# Nanobody substitutions against a bacterial GIY-YIG domain protein

The starting design is a 124-residue nanobody (VHH) that sits with its CDR3 loop across the strands and an adjoining helix of a bacterial GIY-YIG domain-containing protein. All structures here are predictions, and the binding outcomes are calculated from their interfaces, not measured.

Target sequence: MARWFCYLLECADGSLYTGITPALERRVRRHNDGSASKYTRARRPVRLVWAEPWPDRASASRREWHVKRLPRVAKRTLALRGAETR

Starting design: QVQLVESGGGLVQPGGSLRLSCAASGFTLSDYHMGWFRQDPGKEREFVAALSSSGRNTAYADSVKGRFTISRDNAKNTLYLQMNNPKPEDTAVYYCARFMVNTRYYDSGLVDYWGQGTQVTVSS

Predicted complex (target, then binder):
């Protein structure tokens, strides 16, 4: 079964963009070629700083909603904790 | 340009051993979480083992725990999989993988570069 991912991008201006996708590598490429969203197109280049797999789109969407509402510091903490596994 | 080149595959007897190598170029191997996956025809690539960028943390699929060991040699920019006591069920194409983000989730969808694969066949 295809997994969905909830993810964070760091934009060129230091801002963080939250999204979901079933195809993460392709989605990041589309952000950087300017065909994914107006927000990230204006703030290229972007880089992936955090991602989390979910079994379906609905669960990824619920996670996206939660992550979008996190303060910037908390979003940064997600990215740091991913880098510091165990 | 990023490349991952596996070697060391082949035919091995049950109970023997085999060591796979993955020579990395175009990036520093210790900057990324790295892993080994394997694949049967027509199936998704299955997680086998991972090594954190720091080299301090490893993870293994339950089916290989205690038998396989992931390691690396930073001077050679090379990742290894030591396969001890292989079983017929370990027969597969083995792929070296670089994770696009340093995460504890060793999902194939989080891989940005794959090697070409090396066949391991465990005789019955």
């Amino acid at each position: 079964m295809a997994r969905w991912f909830c993810y964070l991008l760091e934009c060129a201006d230091g801002s963080l963009y939250t999204g979901i996708t079933p195809a993460l590598e392709r989605r990041v490429r589309r952000h950087n070629d300017g065909s994914a969203s107006k927000y990230t197109r204006a703030r290229r280049p972007v880089r992936l700083v955090w991602a989390e797999p979910w079994p379906d789109r609905a669960s990824a969407s619920r996670r996206e909603w939660h992550v979008k509402r996190l303060p910037r510091v908390a979003k940064r903490t997600l990215a740091l904790r991913g880098a510091e596994t165990r | 340009q990023v490349q991952l080149v596996e070697s060391g595959g082949g035919l091995v007897q049950p109970g023997g051993s085999l060591r796979l190598s993955c020579a990395a170029s175009g990036f520093t191997l210790s900057d990324y979480h790295m892993g080994w996956f394997r694949q049967d025809p027509g199936k998704e690539r299955e997680f086998v083992a991972a090594l954190s960028s720091s080299g301090r943390n490893t993870a293994y699929a339950d089916s290989v725990k205690g038998r396989f060991t992931i390691s690396r040699d930073n001077a050679k920019n090379t990742l290894y999989l030591q396969m001890n006591n292989p079983k017929p069920e370990d027969t597969a194409v083995y792929y070296c993988a670089r994770f696009m983000v340093n995460t504890r989730y060793y999902d194939s969808g989080l891989v940005d570069y794959w090697g070409q694969g090396t066949q391991v066949t465990v005789s019955s």

Numbering is sequential along each chain and follows no antibody scheme. Binder M100 packs against target L24, E25 and L48, and binder V101 against target L48, V49 and W50. Binder N102 makes a backbone hydrogen bond with target A83, while binder Y105 hydrogen-bonds to target E52 and rests on E52 and P53. Binder D107 forms a salt bridge with target R3 and, like binder L110, lies against target F5.

Each round modifies the parent, meaning the best design so far.

## Round 1: T103L and L110Q

T103L with L110Q, both in CDR3, is strongly disfavored by the calculation. In the parent, T103 grazes target A51 and G82, and L110 packs on target F5. The variant has no reliable pose. Polar glutamine may be a poor partner for the aromatic ring, but the two substitutions cannot be separated.

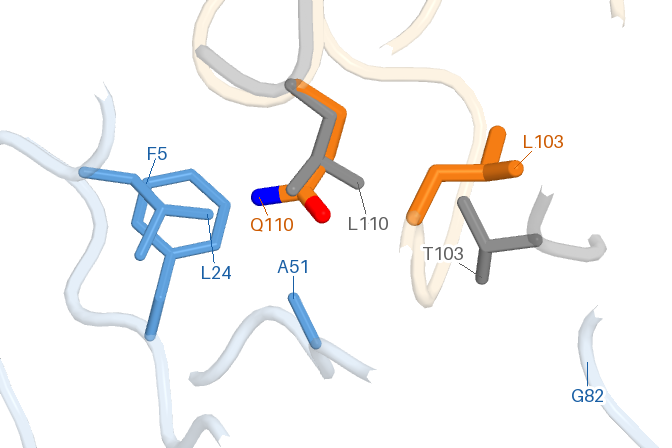
T103L and L110Q, overlaid on the parent's pose near target F5, L24, A51 and G82, with old side chains gray, new ones orange and target residues blue. Dashes in these pictures mark polar contacts in a single prediction; some don't hold up in repeat predictions, and the text doesn't count them.

## Round 2: T103V and L110V

With T103V and L110V, predicted binding is greatly reduced, and the binder cannot be placed with confidence. Valine at 103 keeps threonine's shape without its hydroxyl. At 110 it remains hydrophobic but may be too short to reach target F5. Either change could be responsible.

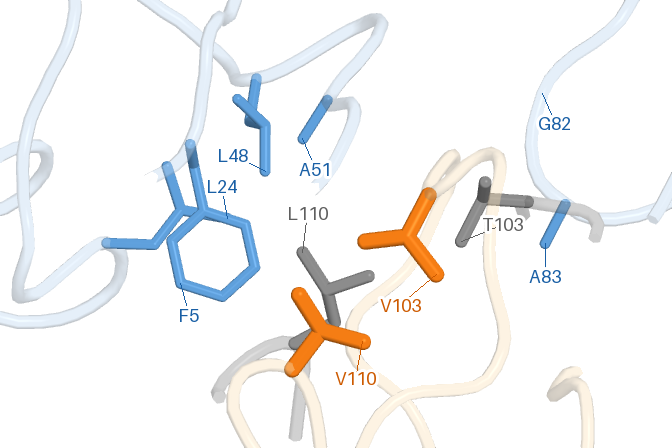
T103V and L110V near target F5, L24, L48, A51, G82 and A83.

## Round 3: G109E

G109E scores far below the parent. This CDR3 glycine lightly touches target F5 and L24, whereas the glutamate variant yields no dependable pose. A side chain may crowd this nonpolar patch, or the loop may need glycine's backbone freedom.

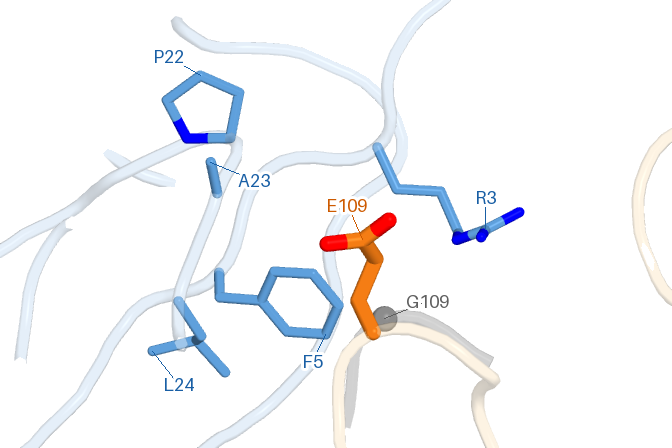
G109E near target R3, F5, P22, A23 and L24.

## Round 4: L110G

L110G is predicted to diminish binding sharply. It removes the side chain that packs on target F5, and the pose becomes uncertain. Because the substitution is made alone, it suggests that leucine's hydrophobic bulk matters here, although glycine could also loosen the loop.

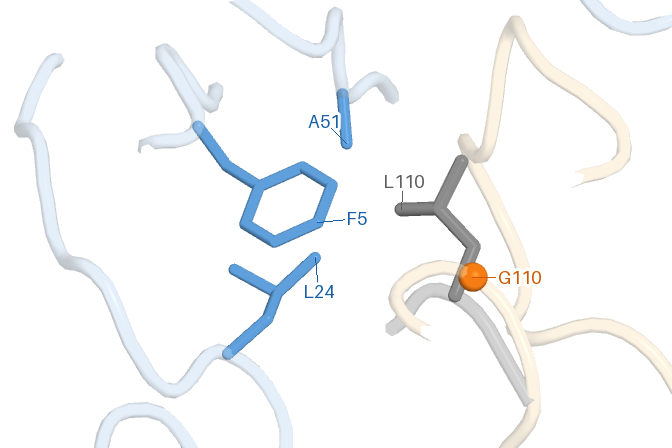
L110G, overlaid on the parent's pose beside target F5, L24 and A51.

## Round 5: V101T and G109D

The calculation heavily disfavors V101T combined with G109D and finds no reliable placement. Threonine adds a hydroxyl where valine packed on target L48, V49 and W50, while aspartate adds charge beside target F5 and L24. Given round 3, the loss of G109 could be enough to explain the result.

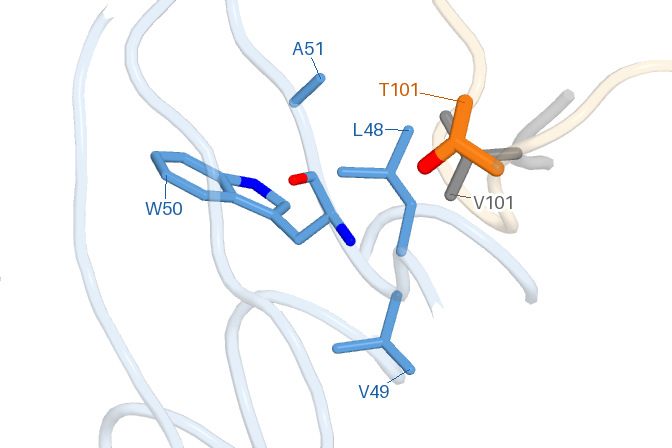
V101T beside target L48, V49, W50 and A51.

## Round 6: D107S

For D107S, predicted binding is much reduced. The parent's aspartate pairs with target R3 and packs on F5, and the serine variant has no trustworthy pose. Serine is shorter and uncharged, so the lost salt bridge is a likely cause, perhaps along with lost packing.

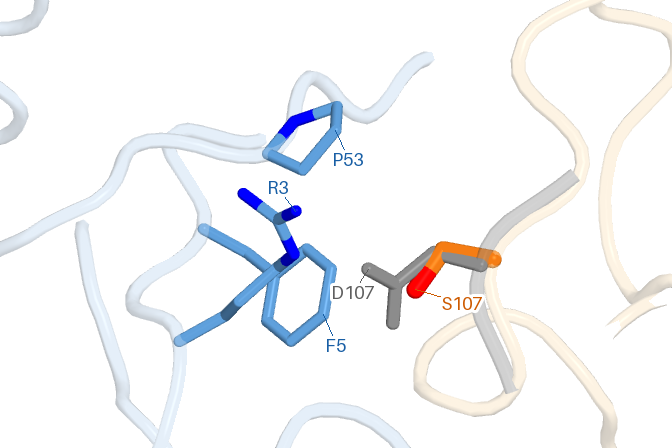
D107S, overlaid on the parent's pose near target R3, F5 and P53.

## Round 7: N57S and T103R

N57S in CDR2, together with T103R, scores far below the parent. N57 only brushes target T85, T103 brushes target A51 and G82, and the variant's position is unresolved. These light contacts do not explain so large a loss. The starting design remains the parent.

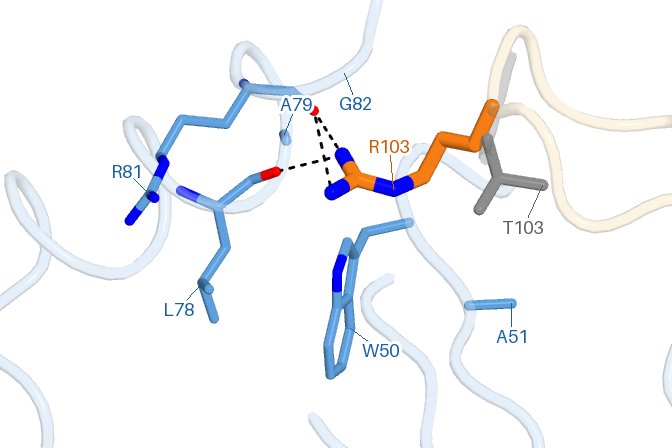
T103R near target W50, A51, L78, A79, R81 and G82.

## Round 8: S52G and D112Q

S52G with D112Q is favored by the calculation, and both are carried forward. Binder S52, in CDR2, has no consistent target contact, while glycine there grazes target T85. CDR3 position 112 lightly touches target E25 before and after. Glutamine may relieve repulsion between two acidic residues, and glycine may let CDR2 settle closer, but neither is tested alone.

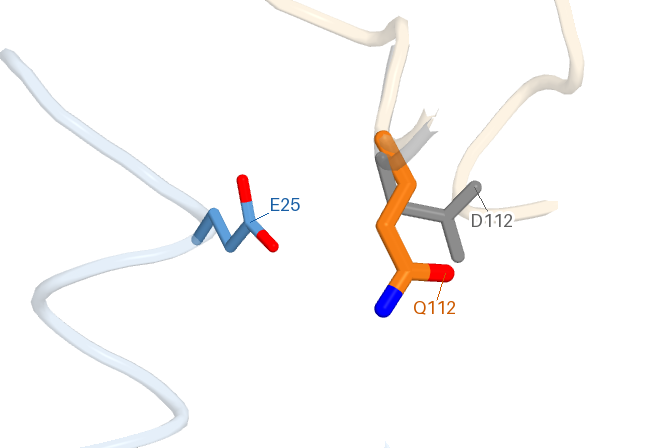
D112Q beside target E25.

## Round 9: S54G and S108T

S54G and S108T together are predicted to boost binding, and the variant becomes the parent. CDR2 position 54 comes into light contact with target R86, whereas neither residue at CDR3 position 108 steadily touches the target.

Elsewhere, binder R56 gains a backbone hydrogen bond with target R86, and binder Q112 hydrogen-bonds to target E25. Binder N102 no longer packs on target A83. A more flexible CDR2 may fit the target's C-terminal end better, though T108 could contribute through loop shape.

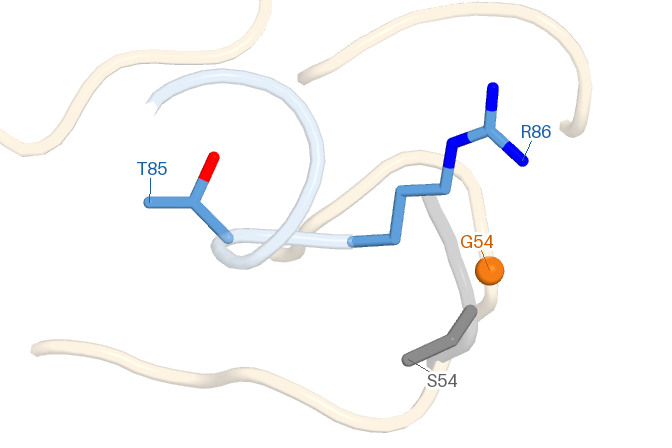
S54G near target T85 and R86.

## Round 10: L110D

L110D scores far below the new parent. Leucine here packs on both target F5 and L24, and aspartate leaves no credible pose. Burying a carboxylate against these nonpolar side chains is probably costly, consistent with the losses in every variant that replaces L110.

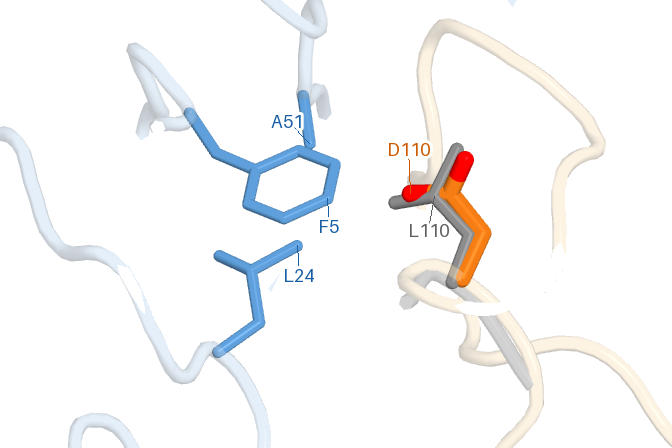
L110D, overlaid on the parent's pose beside target F5, L24 and A51.

## Round 11: R104P and G109R

With R104P and G109R in CDR3, predicted binding is greatly reduced. Position 104 loses its light contact with target T85, while R109 packs on target F5, which glycine only grazed. The contacts alone do not account for the drop, and proline may distort the loop. Still, both acidic and basic residues at 109 accompany large losses, which points to size or backbone geometry more than the sign of the charge.

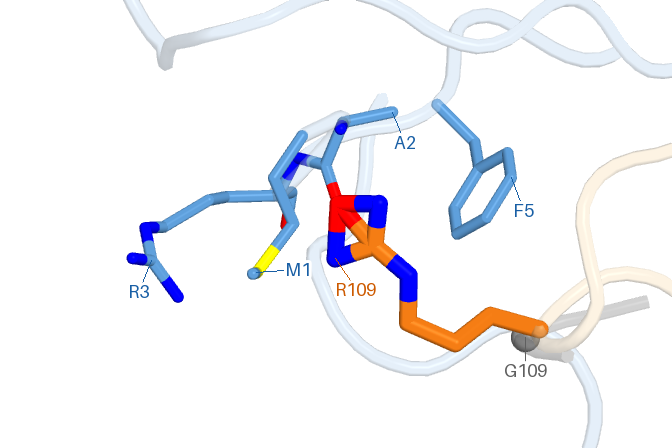
G109R near target M1, A2, R3 and F5.

## Round 12: R56Q and Y105V

R56Q with Y105V is strongly disfavored by the calculation. CDR2 position 56 gives up its backbone hydrogen bond with target R86 and keeps only a light contact. V105 still packs on target P53 but loses tyrosine's hydrogen bond and packing with E52, presumably for lack of reach and a hydroxyl. New packing of binder R104 on target T85 and binder D107 on target P53 does not compensate. Either substitution may contribute.

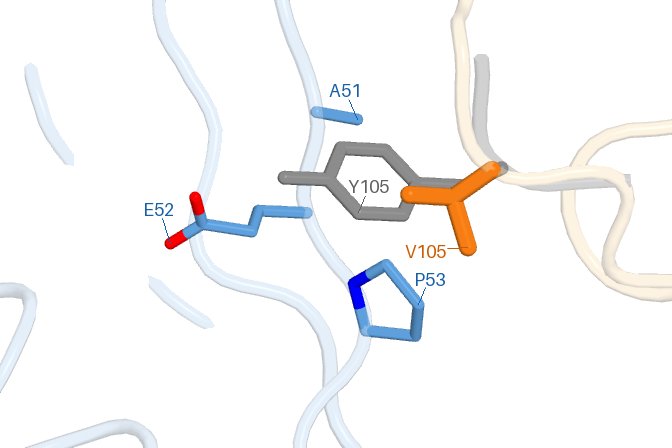
Y105V beside target A51, E52 and P53.

## Round 13: G55A and D107N

G55A and D107N together score below the parent. N107 keeps the packing on target F5 but loses the salt bridge to R3, supporting a role for the charge. CDR2 position 55 loses its light contact with target R86.

Backbone hydrogen bonds from binder R56 and N57 to target R86, and from binder T103 to target T85, also disappear. Binder N102 regains packing on target A83 and binder R104 gains a backbone bond with target G82. With this much rearrangement, the loss cannot be assigned to the salt bridge alone.

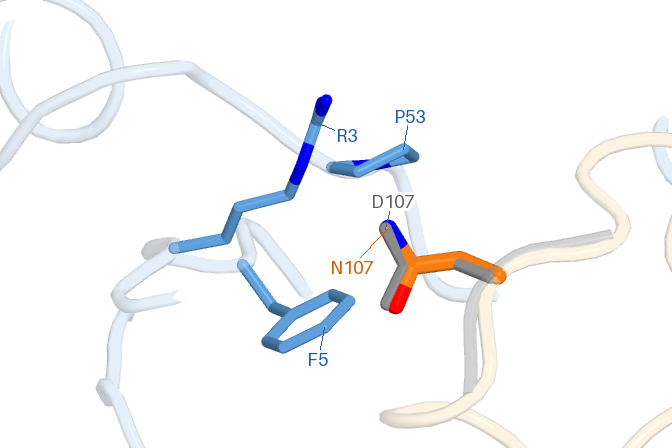
D107N near target R3, F5 and P53.

## Round 14: N102T

N102T is predicted to diminish binding. Asparagine lightly touches target G82, A83, T85 and R86, while threonine packs more closely on G82, A83 and T85. The added packing does not explain the decline. Threonine's branching next to the backbone may strain the loop, or contact with R86 may matter more.

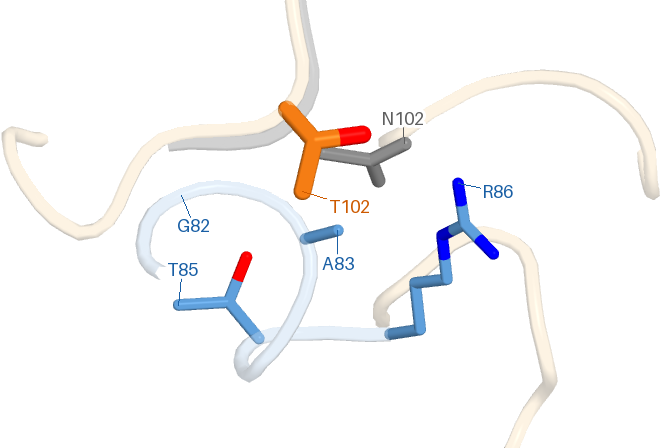
N102T among target G82, A83, T85 and R86.

## Round 15: N102H

With N102H, predicted binding is improved, and the substitution is kept. Histidine trades asparagine's scattered light contacts for packing on target R86. Binder H33, in CDR1, now packs on and hydrogen-bonds to target T85, although binder R56 and N57 lose their backbone bonds with R86. The flat imidazole ring may suit the arginine side chain, offering a contact that threonine does not make.

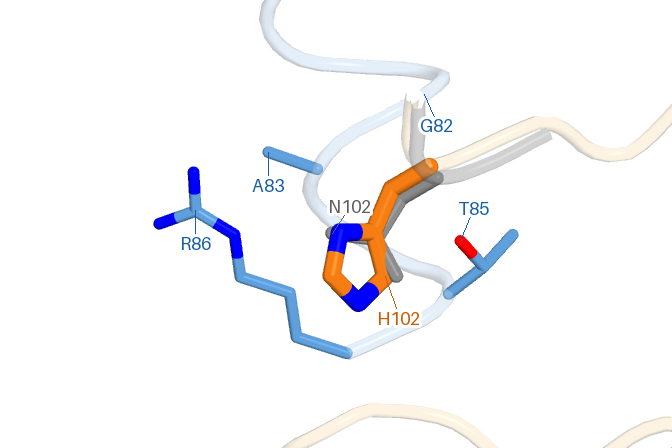
N102H among target G82, A83, T85 and R86.

## Round 16: G54D and N57T

G54D with N57T scores below the parent, so neither is kept. In the parent, G54 makes a backbone hydrogen bond with target R86, which aspartate replaces with packing. T57 still packs on target T85, but its hydrogen bond goes to the backbone of R86 instead of E84. An acid near this arginine might seem attractive, yet the original hydrogen-bond geometry appears preferable. The two effects are not separated.

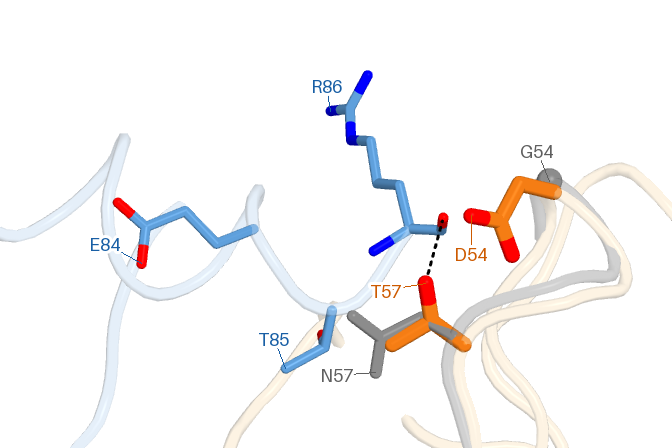
G54D and N57T near target E84, T85 and R86.

## The resulting design

The best design comes from round 15 and carries S52G, S54G, N102H, S108T and D112Q. Its predicted binding is greatly improved over the start, and its interface is modelled with confidence.

Final design: QVQLVESGGGLVQPGGSLRLSCAASGFTLSDYHMGWFRQDPGKEREFVAALGSGGRNTAYADSVKGRFTISRDNAKNTLYLQMNNPKPEDTAVYYCARFMVHTRYYDTGLVQYWGQGTQVTVSS

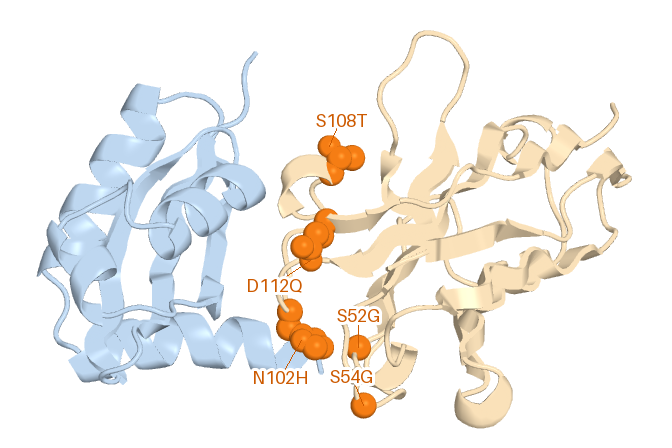
The whole final complex, with the target pale blue, the binder pale orange and side chains that differ from the start as orange spheres.

## What the target wants from a binder

The predictions favor a hydrophobic CDR3 core, with binder L110 on target F5 and L24 and a glycine beside it at 109. Binder M100 and V101 cover target L24, E25, L48 and V49, although M100 is never varied and V101 changes only in a pair. Around this core, the favored designs have an aspartate at 107 for target R3, a tyrosine at 105 for target E52 and P53, and a neutral, hydrogen-bonding glutamine at 112 for target E25.

At the target's C-terminal end, the predictions favor histidine at binder position 102 against R86. Binder H33, G54, N57 and T103 add hydrogen bonds to target E84, T85 and R86, and the CDR2 glycines may help this fit.

The clearest changes to avoid are stripping or charging L110, putting a charged side chain at 109, removing the acid at 107 and placing threonine at 102. Replacements of T103 and Y105 also accompany large predicted losses, but only in combination with other substitutions.